# Reshaping a minibinder against a polyketide cyclase-like protein

The surface this binder covers is a largely hydrophobic stretch of helices, bordered by strands and loops that bring charged and polar side chains to its edge. It belongs to a Pseudomonadota protein of the polyketide cyclase / dehydrase and lipid transport family.

The target's sequence: MFGLLKDTPVAGKADAVIQRPATEVFDFVGPNLLVNYPKWSREVVELIPLTDGPVRIGTTCRQVRIDQGRRSESTFRVTVFQLGRHVCFEGVSNPYRCDYLFEPVTPTSASRIIFTFELLSLDVYMRPFEKLIRIAIQEGTEETVRNIKRLVEARC

The starting binder, 67 residues long: SIHVSEFDQGLLLMAARQVEKAVERLRRKGKHEAADRFAELEGPILAEPPEDLEEASRVTDELLEAA

Predicted structure:
Amino acid sequence: MFGLLKDTPVAGKADAVIQRPATEVFDFVGPNLLVNYPKWSREVVELIPLTDGPVRIGTTCRQVRIDQGRRSESTFRVTVFQLGRHVCFEGVSNPYRCDYLFEPVTPTSASRIIFTFELLSLDVYMRPFEKLIRIAIQEGTEETVRNIKRLVEARC
Amino acid sequence: SIHVSEFDQGLLLMAARQVEKAVERLRRKGKHEAADRFAELEGPILAEPPEDLEEASRVTDELLEAA
Repeated sequence: MFGLLKDTPVAGKADAVIQRPATEVFDFVGPNLLVNYPKWSREVVELIPLTDGPVRIGTTCRQVRIDQGRRSESTFRVTVFQLGRHVCFEGVSNPYRCDYLFEPVTPTSASRIIFTFELLSLDVYMRPFEKLIRIAIQEGTEETVRNIKRLVEARC
Repeated sequence: SIHVSEFDQGLLLMAARQVEKAVERLRRKGKHEAADRFAELEGPILAEPPEDLEEASRVTDELLEAA
């Protein structure tokens, strides 16, 4: 078990009940990532696959984001892809994870989405601002699930 | 000097935005003197790490408790 001298992750977590089956919400986020990610995160202004074929474990994408006027480019990779249940993206050169779980809400046809964003490391010189960053991350996770809920539920 | 990555610059911008929001909450509560005091933390995106990490942490905690 490795646990010494590792940076403590800074994480946010949010969930929402979506009035659509778990398979439909999963399809929106995972298989249809290339079409839909710029919709639920309007900061994404360009999204280009670097790998061929359908979205799967190992799918790698380059994205361009504009966050509060600042442009950045980064690459992420799909690290988990379990049909109808779980998809995870991880930064290739940046230390973050975006984890989406999808669960049926029985006995209804609704589902629960659970989104976790993790900042996997934070330089020591950034630690004074950790609480501020944590608040921002938590707000971002809450906005993400609200956006996905709104977009998926608006479809016929 | 220490080079701040593009990613870390984004984290600093996130932090600065949270300071702005906290200051706005203080103003809504009528705490204008405190709001003015902490508004200095909204300054330019940090180009260098703080020299006194303990002091930076203390000031950040103070803002969040006050807001």

The binder meets this surface mainly through its first and third helices. Every structure and binding effect here comes from computation, with nothing measured at the bench. A script chooses the swaps, and each mutant is made from and compared with the incumbent, the best design so far. Swaps are always in the binder, and every residue mentioned from number 65 upward is the target's.

## p.Phe7Ile, p.Gly10Tyr and p.Leu13Asp

What happens when one ring leaves the first helix and another arrives? Phe7 nestles among the target's Asn94, Pro95, Tyr96 and Leu119, Gly10 has no steady partner, and Leu13 leans on Arg70.

The mutant is predicted to bind more weakly. Tyr10 reaches Asp67 and Asp13 forms a salt bridge with Arg70, but Ile7 keeps only Asn94. The new contacts probably fail to repay the lost aromatic packing.

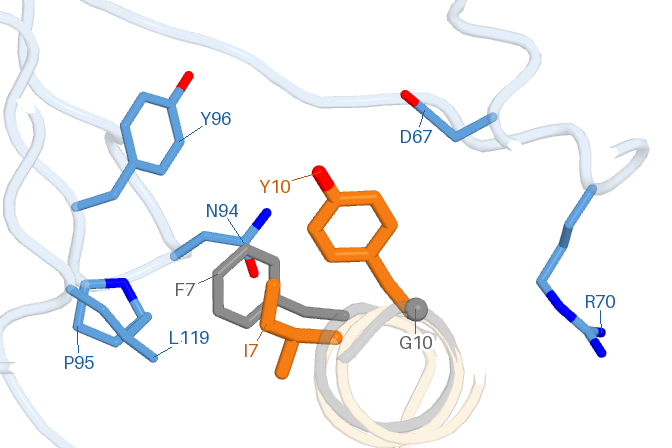
Close-up of p.Phe7Ile and p.Gly10Tyr near target Asp67, Asn94 and Tyr96, with old side chains gray, new ones orange and target residues blue. Dashes in these pictures mark polar contacts in a single prediction; the description keeps to bonds found in a majority of the models.

## p.Leu12Gln, p.Lys21Glu and p.Ala56Arg

How does a more polar binding face fare? Leu12 touches the target's Met126 and Phe129, Lys21 pairs with Glu139, and Ala56 rests on Pro128.

The modelled interaction gets much weaker. Arg56 still meets Pro128, but Gln12 loses Phe129, and Glu21 puts a negative charge beside Glu139. Lost hydrophobic contact and charge repulsion could both contribute.

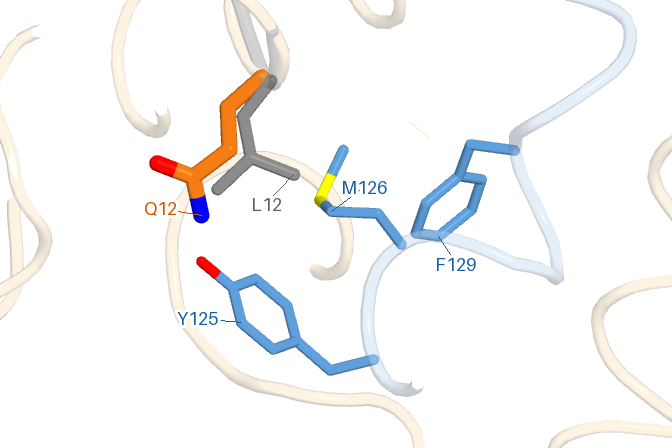
Position 12 with p.Leu12Gln, beside target Tyr125, Met126 and Phe129.

## p.Gln9Tyr, p.Arg17Gln and p.Leu46Gly

What do these swaps around the rim do? Gln9 grazes the target's Arg70, Arg17 lies against Gln68, and Leu46, in the second helix, makes no lasting target contact.

The mutant ranks about level, so the incumbent stays. Tyr9 settles against Arg70, Gln17 only brushes Gln68, and Gly46 remains out of contact. These positions may be tolerant, or small gains and losses may cancel.

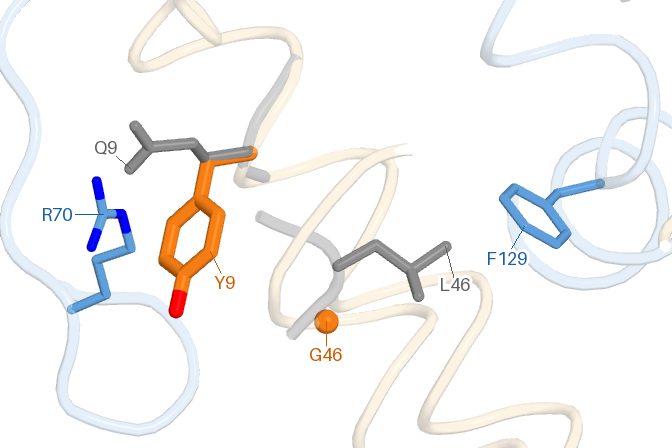
The p.Gln9Tyr and p.Leu46Gly swaps, with target Arg70 and Phe129.

## p.Gly10Asp, p.Leu11Asn and p.Pro50Glu

How do polar side chains suit these sites? Gly10 has no regular contact, Leu11 sits among the target's Leu119, Met126 and Ile133, and the loop residue Pro50 touches Phe129.

The combination is predicted to destabilize the complex severely, and no reliable binding geometry emerges. One plausible cause is that Asn11 brings an amide into a greasy patch with little to hydrogen-bond to.

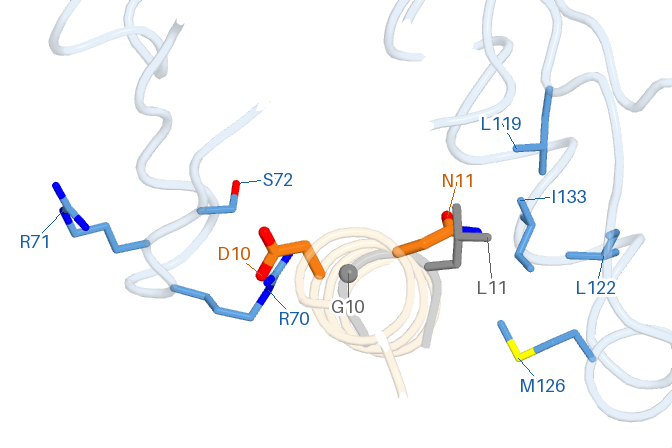
Here p.Leu11Asn and p.Gly10Asp are laid onto the incumbent's pose, near target Arg70, Leu119, Met126 and Ile133.

## p.Phe7Ile, p.Gln18Arg and p.Lys21His

What if the positive charge moves a turn along the helix while position 7 shrinks? Phe7 occupies the site by the target's Tyr96. Gln18 lies over Leu132, Ile135 and Ala136 and hydrogen-bonds to Glu139, which is also Lys21's partner.

This mutant underperforms in silico by a wide margin. Arg18 takes over the salt bridge while His21 disengages. Ile7 misses Pro95 and Leu119, and the unchanged Leu12 and Val19 lose Phe129 and Leu132 respectively, suggesting a looser fit along the helix.

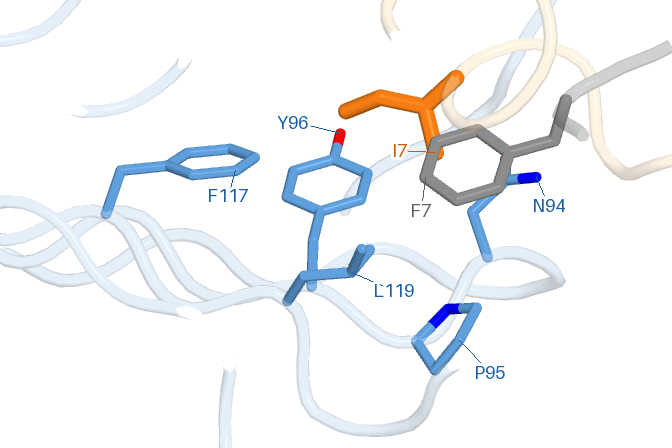
A view of p.Phe7Ile among target Asn94, Pro95, Tyr96 and Leu119.

## p.Phe7Tyr, p.Leu11Thr and p.Leu53Ala

What comes of adding hydroxyls and trimming leucines? Phe7 and Leu11 share the target's Leu119, while Leu53, in the third helix, covers Val124, Tyr125 and Pro128.

The mutant ranks far lower, and its placement on the target is uncertain. Hydroxyls at 7 and 11 may be costly to bury, though no swap can be singled out.

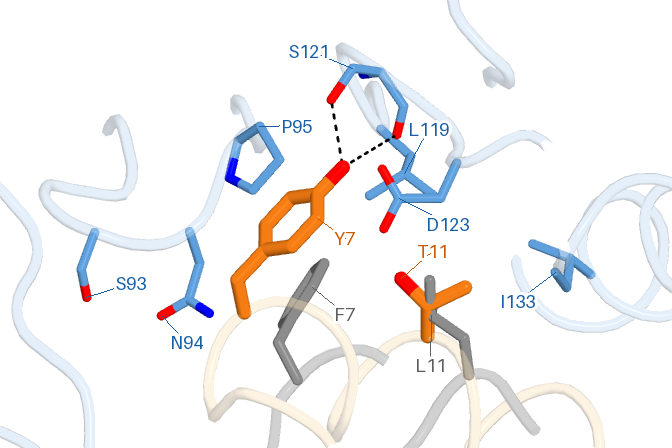
The p.Phe7Tyr and p.Leu11Thr swaps, with target Asn94, Pro95, Leu119 and Ile133.

## p.Ile2Ala, p.Asp8Val and p.Ala15Asn

How does the interface take a reshuffle of size and polarity? Ile2 touches the target's Tyr125, Asp8 sits near the like-charged Asp123, and Ala15 faces Leu132.

Binding is predicted to be much weaker, with no trustworthy arrangement to inspect. Any relief from removing the acid is apparently outweighed, perhaps because Asn15 is too large and polar for a close approach between helices.

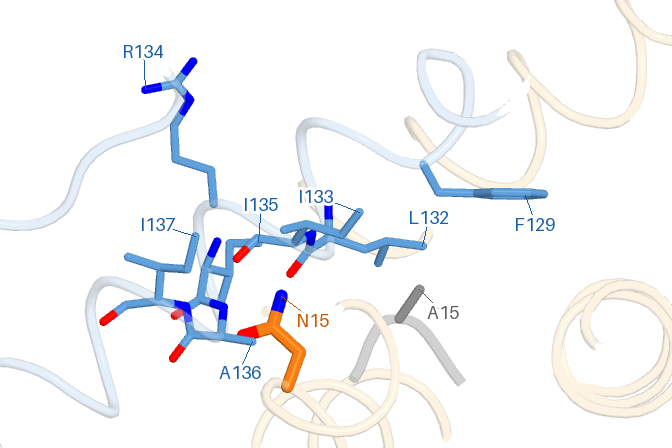
Here p.Ala15Asn is laid onto the incumbent's pose, facing target Phe129, Leu132 and Ala136.

## p.Leu11Phe, p.Leu13Phe and p.Asp61Glu

What does extra bulk of similar chemistry do? Leu11 contacts the target's Leu119, Met126 and Ile133, Leu13 meets Arg70, and Asp61 forms a salt bridge with Lys131.

The modelled interaction is essentially unchanged, and the swaps are not kept. Phe11 gives up Met126 but reaches Phe117 and Ile137, Phe13 adds Gln68, and Glu61 preserves the bridge. There seems to be room for larger hydrophobes here, without a clear reward.

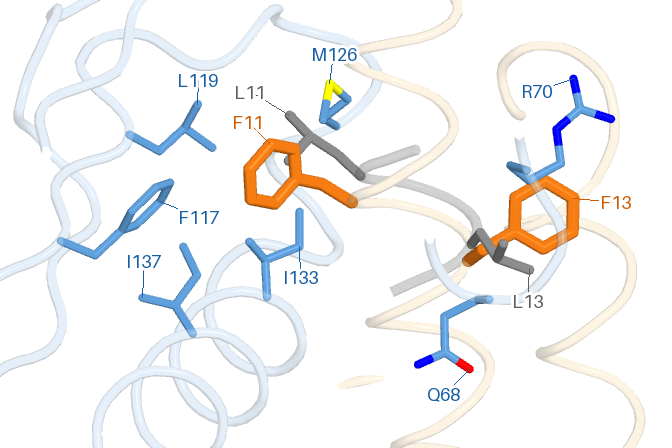
The p.Leu11Phe and p.Leu13Phe swaps, with target Gln68, Arg70, Phe117 and Ile137.

## p.Arg17His, p.Leu53Val and p.Ala56Pro

How do these swaps in the first and third helices play out? Arg17 meets the target's Gln68, Leu53 spans Val124, Tyr125 and Pro128, and Ala56 also touches Pro128.

The mutant underperforms in silico. His17 keeps Gln68, Val53 retains only Pro128, and Pro56 adds Phe129. Proline lacks the backbone hydrogen that a helix relies on, so strain at 56 is one possible explanation.

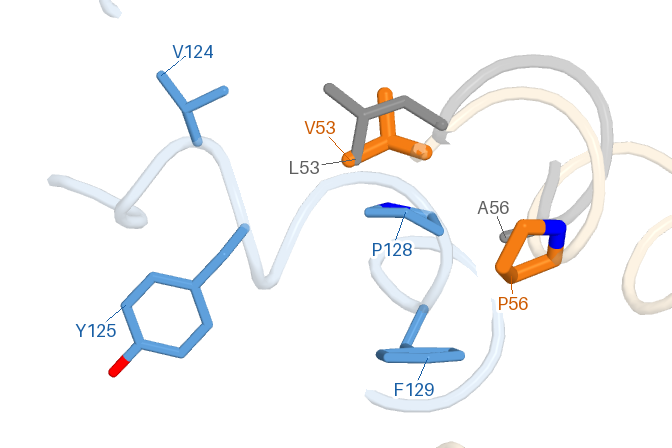
The p.Leu53Val and p.Ala56Pro swaps against target Val124, Tyr125, Pro128 and Phe129.

## p.Phe7Gln, p.Leu13Glu and p.Gln18Phe

What if phenylalanine and glutamine trade places, and position 13 turns acidic? Phe7 lies against the target's Pro95 and Tyr96, Leu13 against Arg70, and Gln18 hydrogen-bonds to Glu139.

The swaps are predicted to destabilize the complex greatly, leaving the docking unresolved. The trade plausibly mismatches both sites, since glutamine offers less nonpolar surface and phenylalanine cannot supply the hydrogen bond.

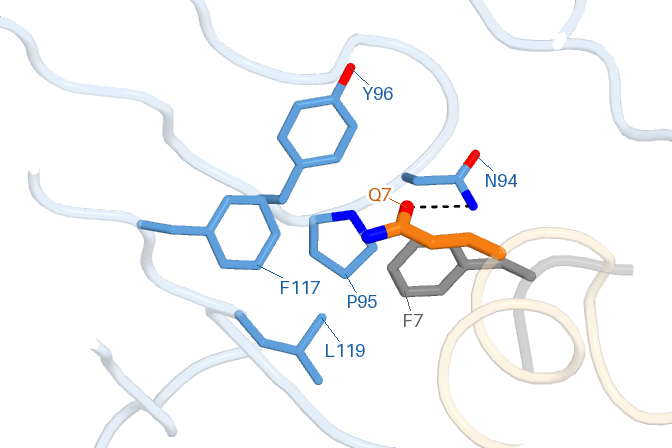
Position 7 with p.Phe7Gln, beside target Asn94, Pro95, Tyr96 and Leu119.

## p.Gly10Arg, p.Arg17Lys and p.Leu53Pro

What follows from a new charge at 10, a lysine at 17 and a proline at 53? Gly10 has no steady partner, Arg17 touches the target's Gln68, and Leu53 covers Val124, Tyr125 and Pro128.

The mutant performs about as well as the incumbent in silico and does not replace it. Arg10 forms a salt bridge with Asp67 but also approaches the positive Arg65. Lys17 and Pro53 merely skim Gln68 and Pro128, respectively. Leu53's packing therefore looks dispensable, at least in this company.

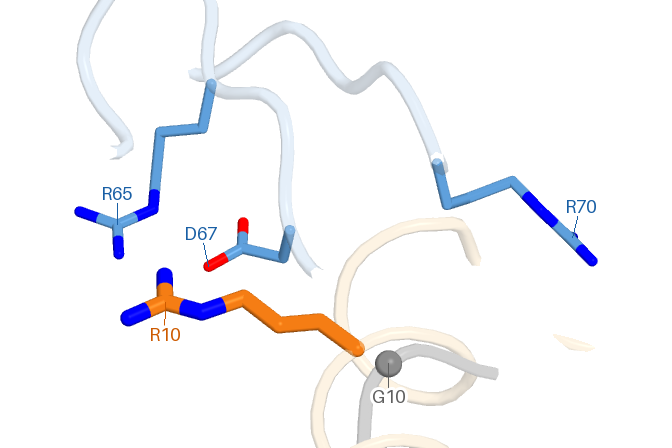
A view of p.Gly10Arg with target Arg65, Asp67 and Arg70.

## p.Phe7Ser, p.Ala15Phe and p.Leu64Val

What does redistributing bulk achieve? Phe7 fills the site beside the target's Tyr96, Ala15 faces Leu132, and Leu64 touches Lys131, Leu132 and Ile135.

The modelled interaction gets far weaker, and the binder finds no convincing position. Ser7 could leave a gap while Phe15 crowds the target's helix, and Val64's share is unknown.

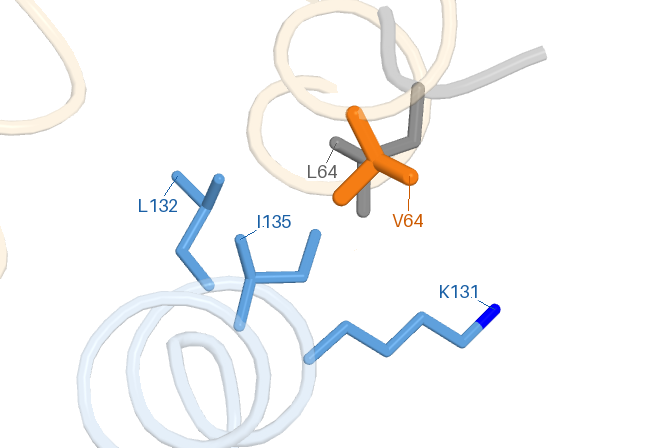
The p.Leu64Val swap near target Lys131, Leu132 and Ile135.

## p.His3Lys, p.Asp8Asn and p.Glu54Asp

How much do modest polar swaps matter? Neither His3 nor Glu54 holds a target contact, and Asp8 sits close to the target's Asp123.

The mutant is predicted to bind more tightly and becomes the incumbent, carrying all three swaps forward. Asn8 hydrogen-bonds to Asp123 and Tyr125, and the binder's Val4 now touches Tyr125. Lys3 and Asp54 stay out of contact. Turning repulsion into hydrogen bonding is the likeliest reason, although Asn8 is not tested alone.

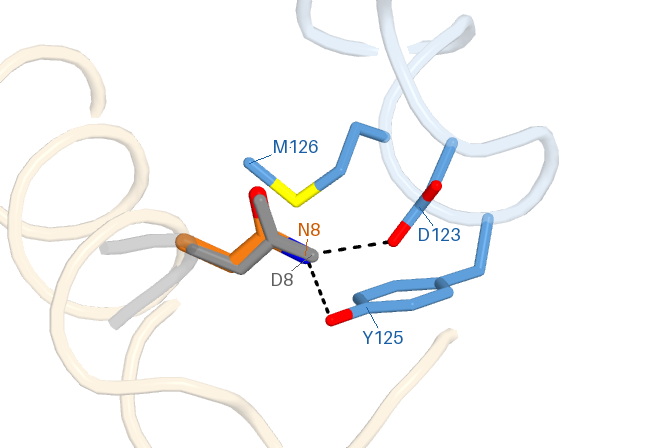
Position 8 with p.Asp8Asn, beside target Asp123, Tyr125 and Met126.

## p.Glu6Ala, p.Phe7Met and p.Ala15Ser

How do a trimmed acid, a flexible hydrophobe and a small hydroxyl fare together? Glu6 rests against the target's Ser72, Phe7 against Pro95, Tyr96 and their neighbours, and Ala15 against Leu132.

The mutant ranks far below the new incumbent, with no dependable model of its contacts. Methionine may be a poor substitute for a flat ring, and serine may be unwelcome beside Leu132.

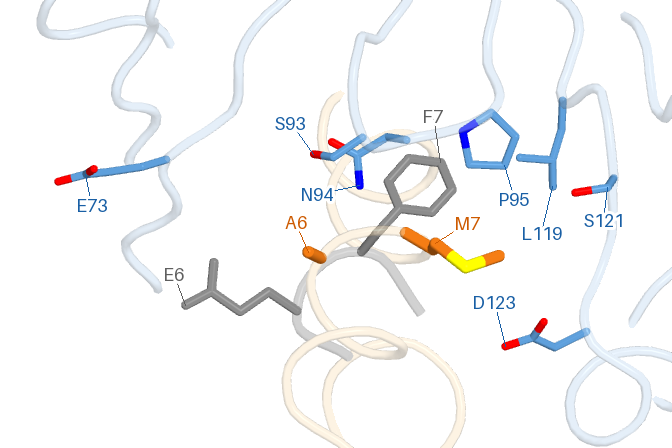
The p.Phe7Met and p.Glu6Ala swaps, with target Glu73, Asn94, Pro95 and Leu119.

## p.Glu6Ile, p.Gln18Asn and p.Val19His

What happens with swaps at both ends of the first helix's contact face? Glu6 meets the target's Ser72, Gln18 reaches across Ile135 to Glu139, and Val19 touches Leu132.

This set is predicted to destabilize the complex sharply, and the binding mode is unclear. Asn18 may be too short to bond with Glu139, and His19 makes a nonpolar contact more polar.

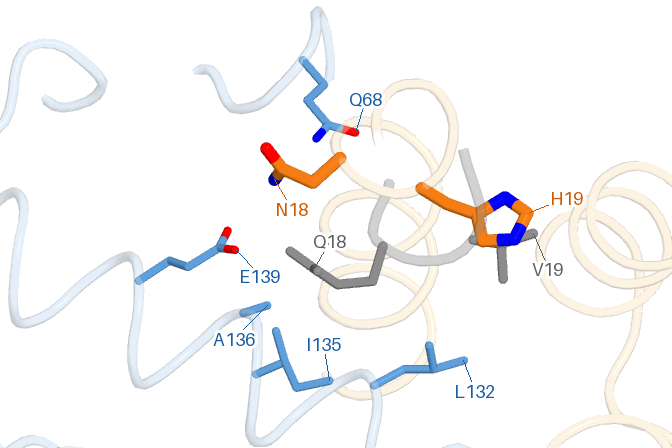
Here p.Gln18Asn and p.Val19His are laid onto the incumbent's pose, near target Leu132, Ile135 and Glu139.

## p.Val4Leu, p.Gln9Val and p.Met14Phe

What does more hydrophobic surface bring? Val4 touches the target's Tyr125, Gln9 brushes Arg70, and Met14 lies on Ala136 and Ile137.

The mutant is predicted to bind much more weakly. Yet Leu4 and Phe14 keep their partners, Val9 rests on Arg70, and the only contact lost is between the binder's Leu64 and Ile135. The contacts do not explain a drop this large.

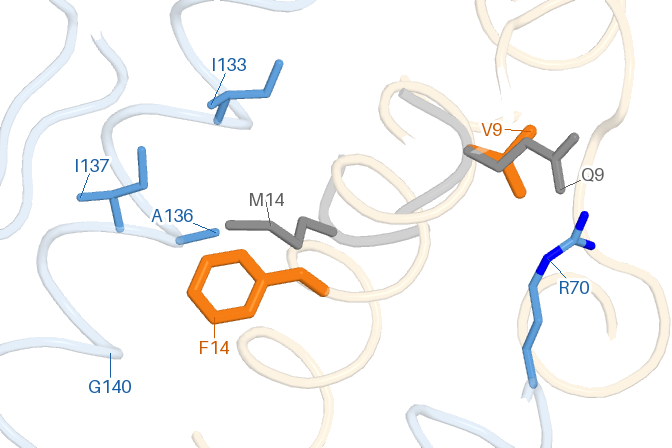
The p.Met14Phe and p.Gln9Val swaps, with target Arg70, Ala136 and Ile137.

## p.Gln9Arg, p.Leu53Arg and p.Asp61Asn

How does a more positive binder fare? Gln9 is lightly in touch with the target's Arg70, Leu53 meets Tyr125 and Pro128, and Asp61 pairs with Lys131.

It ranks lower. Arg9 lies against the like-charged Arg70, Arg53 keeps only Pro128, and Asn61 replaces the salt bridge with a hydrogen bond. A poorer match to the target's positive residues may be responsible.

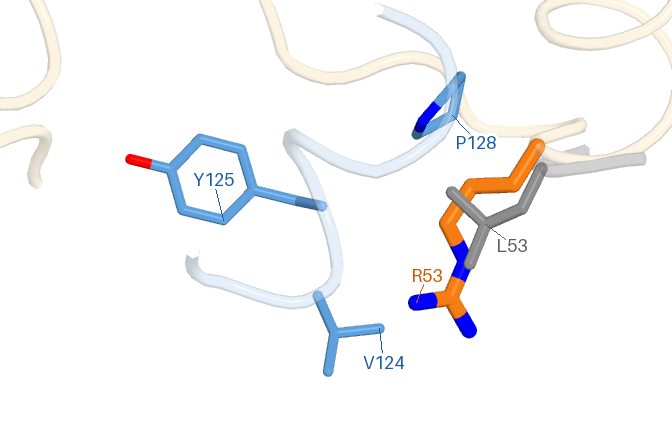
A view of p.Leu53Arg with target Val124, Tyr125 and Pro128.

## p.Val4Arg, p.Phe7Ser and p.Gln18Asn

What results from lengthening one side chain and shortening two? Val4 contacts the target's Tyr125, Phe7 sits by Asn94 and Tyr96, and Gln18 spans Leu132, Ile135, Ala136 and Glu139.

The mutant underperforms heavily in silico, and the binder shifts on the target. Arg4 lets go, Ser7 scarcely reaches Asn94, and Asn18 only grazes the old partners. Asn8 also loses its bond to Tyr125. This is consistent with Phe7 and Gln18 holding the helix in register.

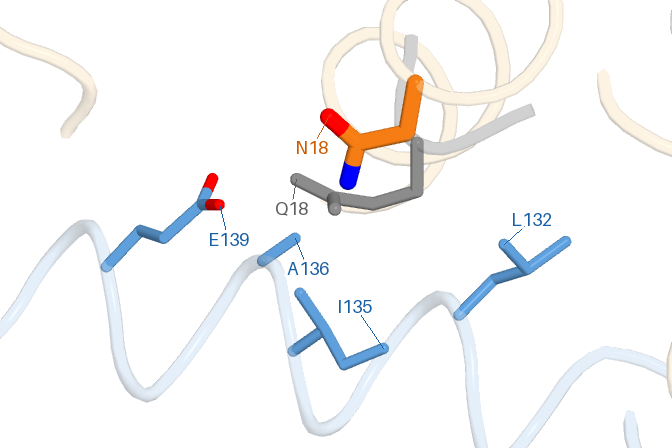
Position 18 with p.Gln18Asn, beside target Leu132, Ile135, Ala136 and Glu139.

## p.Ser5Pro, p.Arg17Lys and p.Glu42Met

What do these peripheral swaps change? Ser5, in the N-terminal loop, and Glu42, in the second helix, have no steady target partners, while Arg17 only brushes the target's Gln68.

The mutant outperforms the incumbent in silico, and all three swaps are kept. Pro5, Lys17 and Met42 make only glancing contact with Tyr125, Gln68 and Leu132, respectively. Elsewhere, Leu46 gains Phe129 and Leu53 regains Val124, while Val4 leaves Tyr125. A stiffer loop or a better-seated second helix might help, but the contacts point to no single cause.

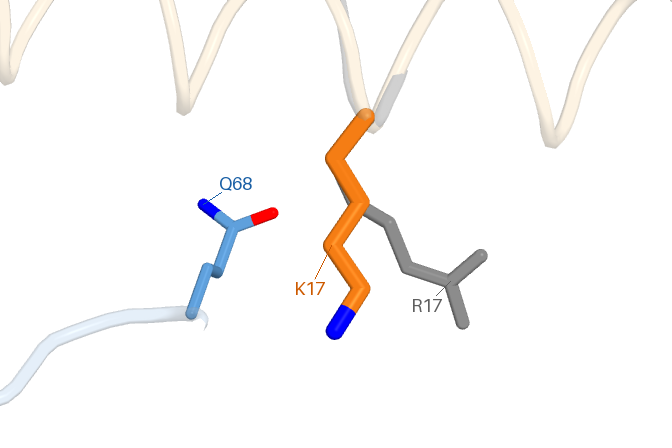
The p.Arg17Lys swap next to target Gln68.

## The resulting design

This mutant is the overall best, ranking above the start with a confidently predicted interface. It carries p.His3Lys, p.Ser5Pro, p.Asp8Asn, p.Arg17Lys, p.Glu42Met and p.Glu54Asp.

Its sequence: SIKVPEFNQGLLLMAAKQVEKAVERLRRKGKHEAADRFAELMGPILAEPPEDLDEASRVTDELLEAA

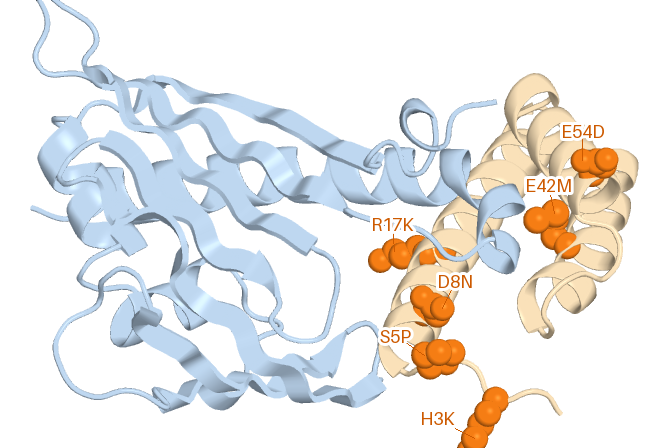
The whole final complex, with the target pale blue, the binder pale orange and side chains that differ from the start as orange spheres.

## What this target wants from a binder

Because swaps come in groups, the preference at any one position is an inference. The predictions favor a hydrophobic first helix, with phenylalanine at 7 against the target's Pro95, Tyr96 and Leu119. Every mutant that replaces it ranks lower, even with tyrosine. They also favor leucine or phenylalanine at 11, leucine at 12 against Met126 and Phe129, methionine at 14, and a small alanine at 15 with valine at 19 against Leu132.

Around that core, the models prefer matched polar groups: asparagine at 8 for the target's Asp123 and Tyr125, glutamine at 18 and lysine at 21 for Glu139, and an acid at 61 for Lys131. Positions 9, 13, 17 and 53 appear to allow some variety.

The predictions argue against polar side chains at 7, 11, 12 and 15, a shorter side chain at 18, proline at 56, and like charges facing the target's Arg70, Asp123 or Glu139. Added bulk alone brings no predicted gain, and both improvements leave the hydrophobic core intact while adjusting its edges.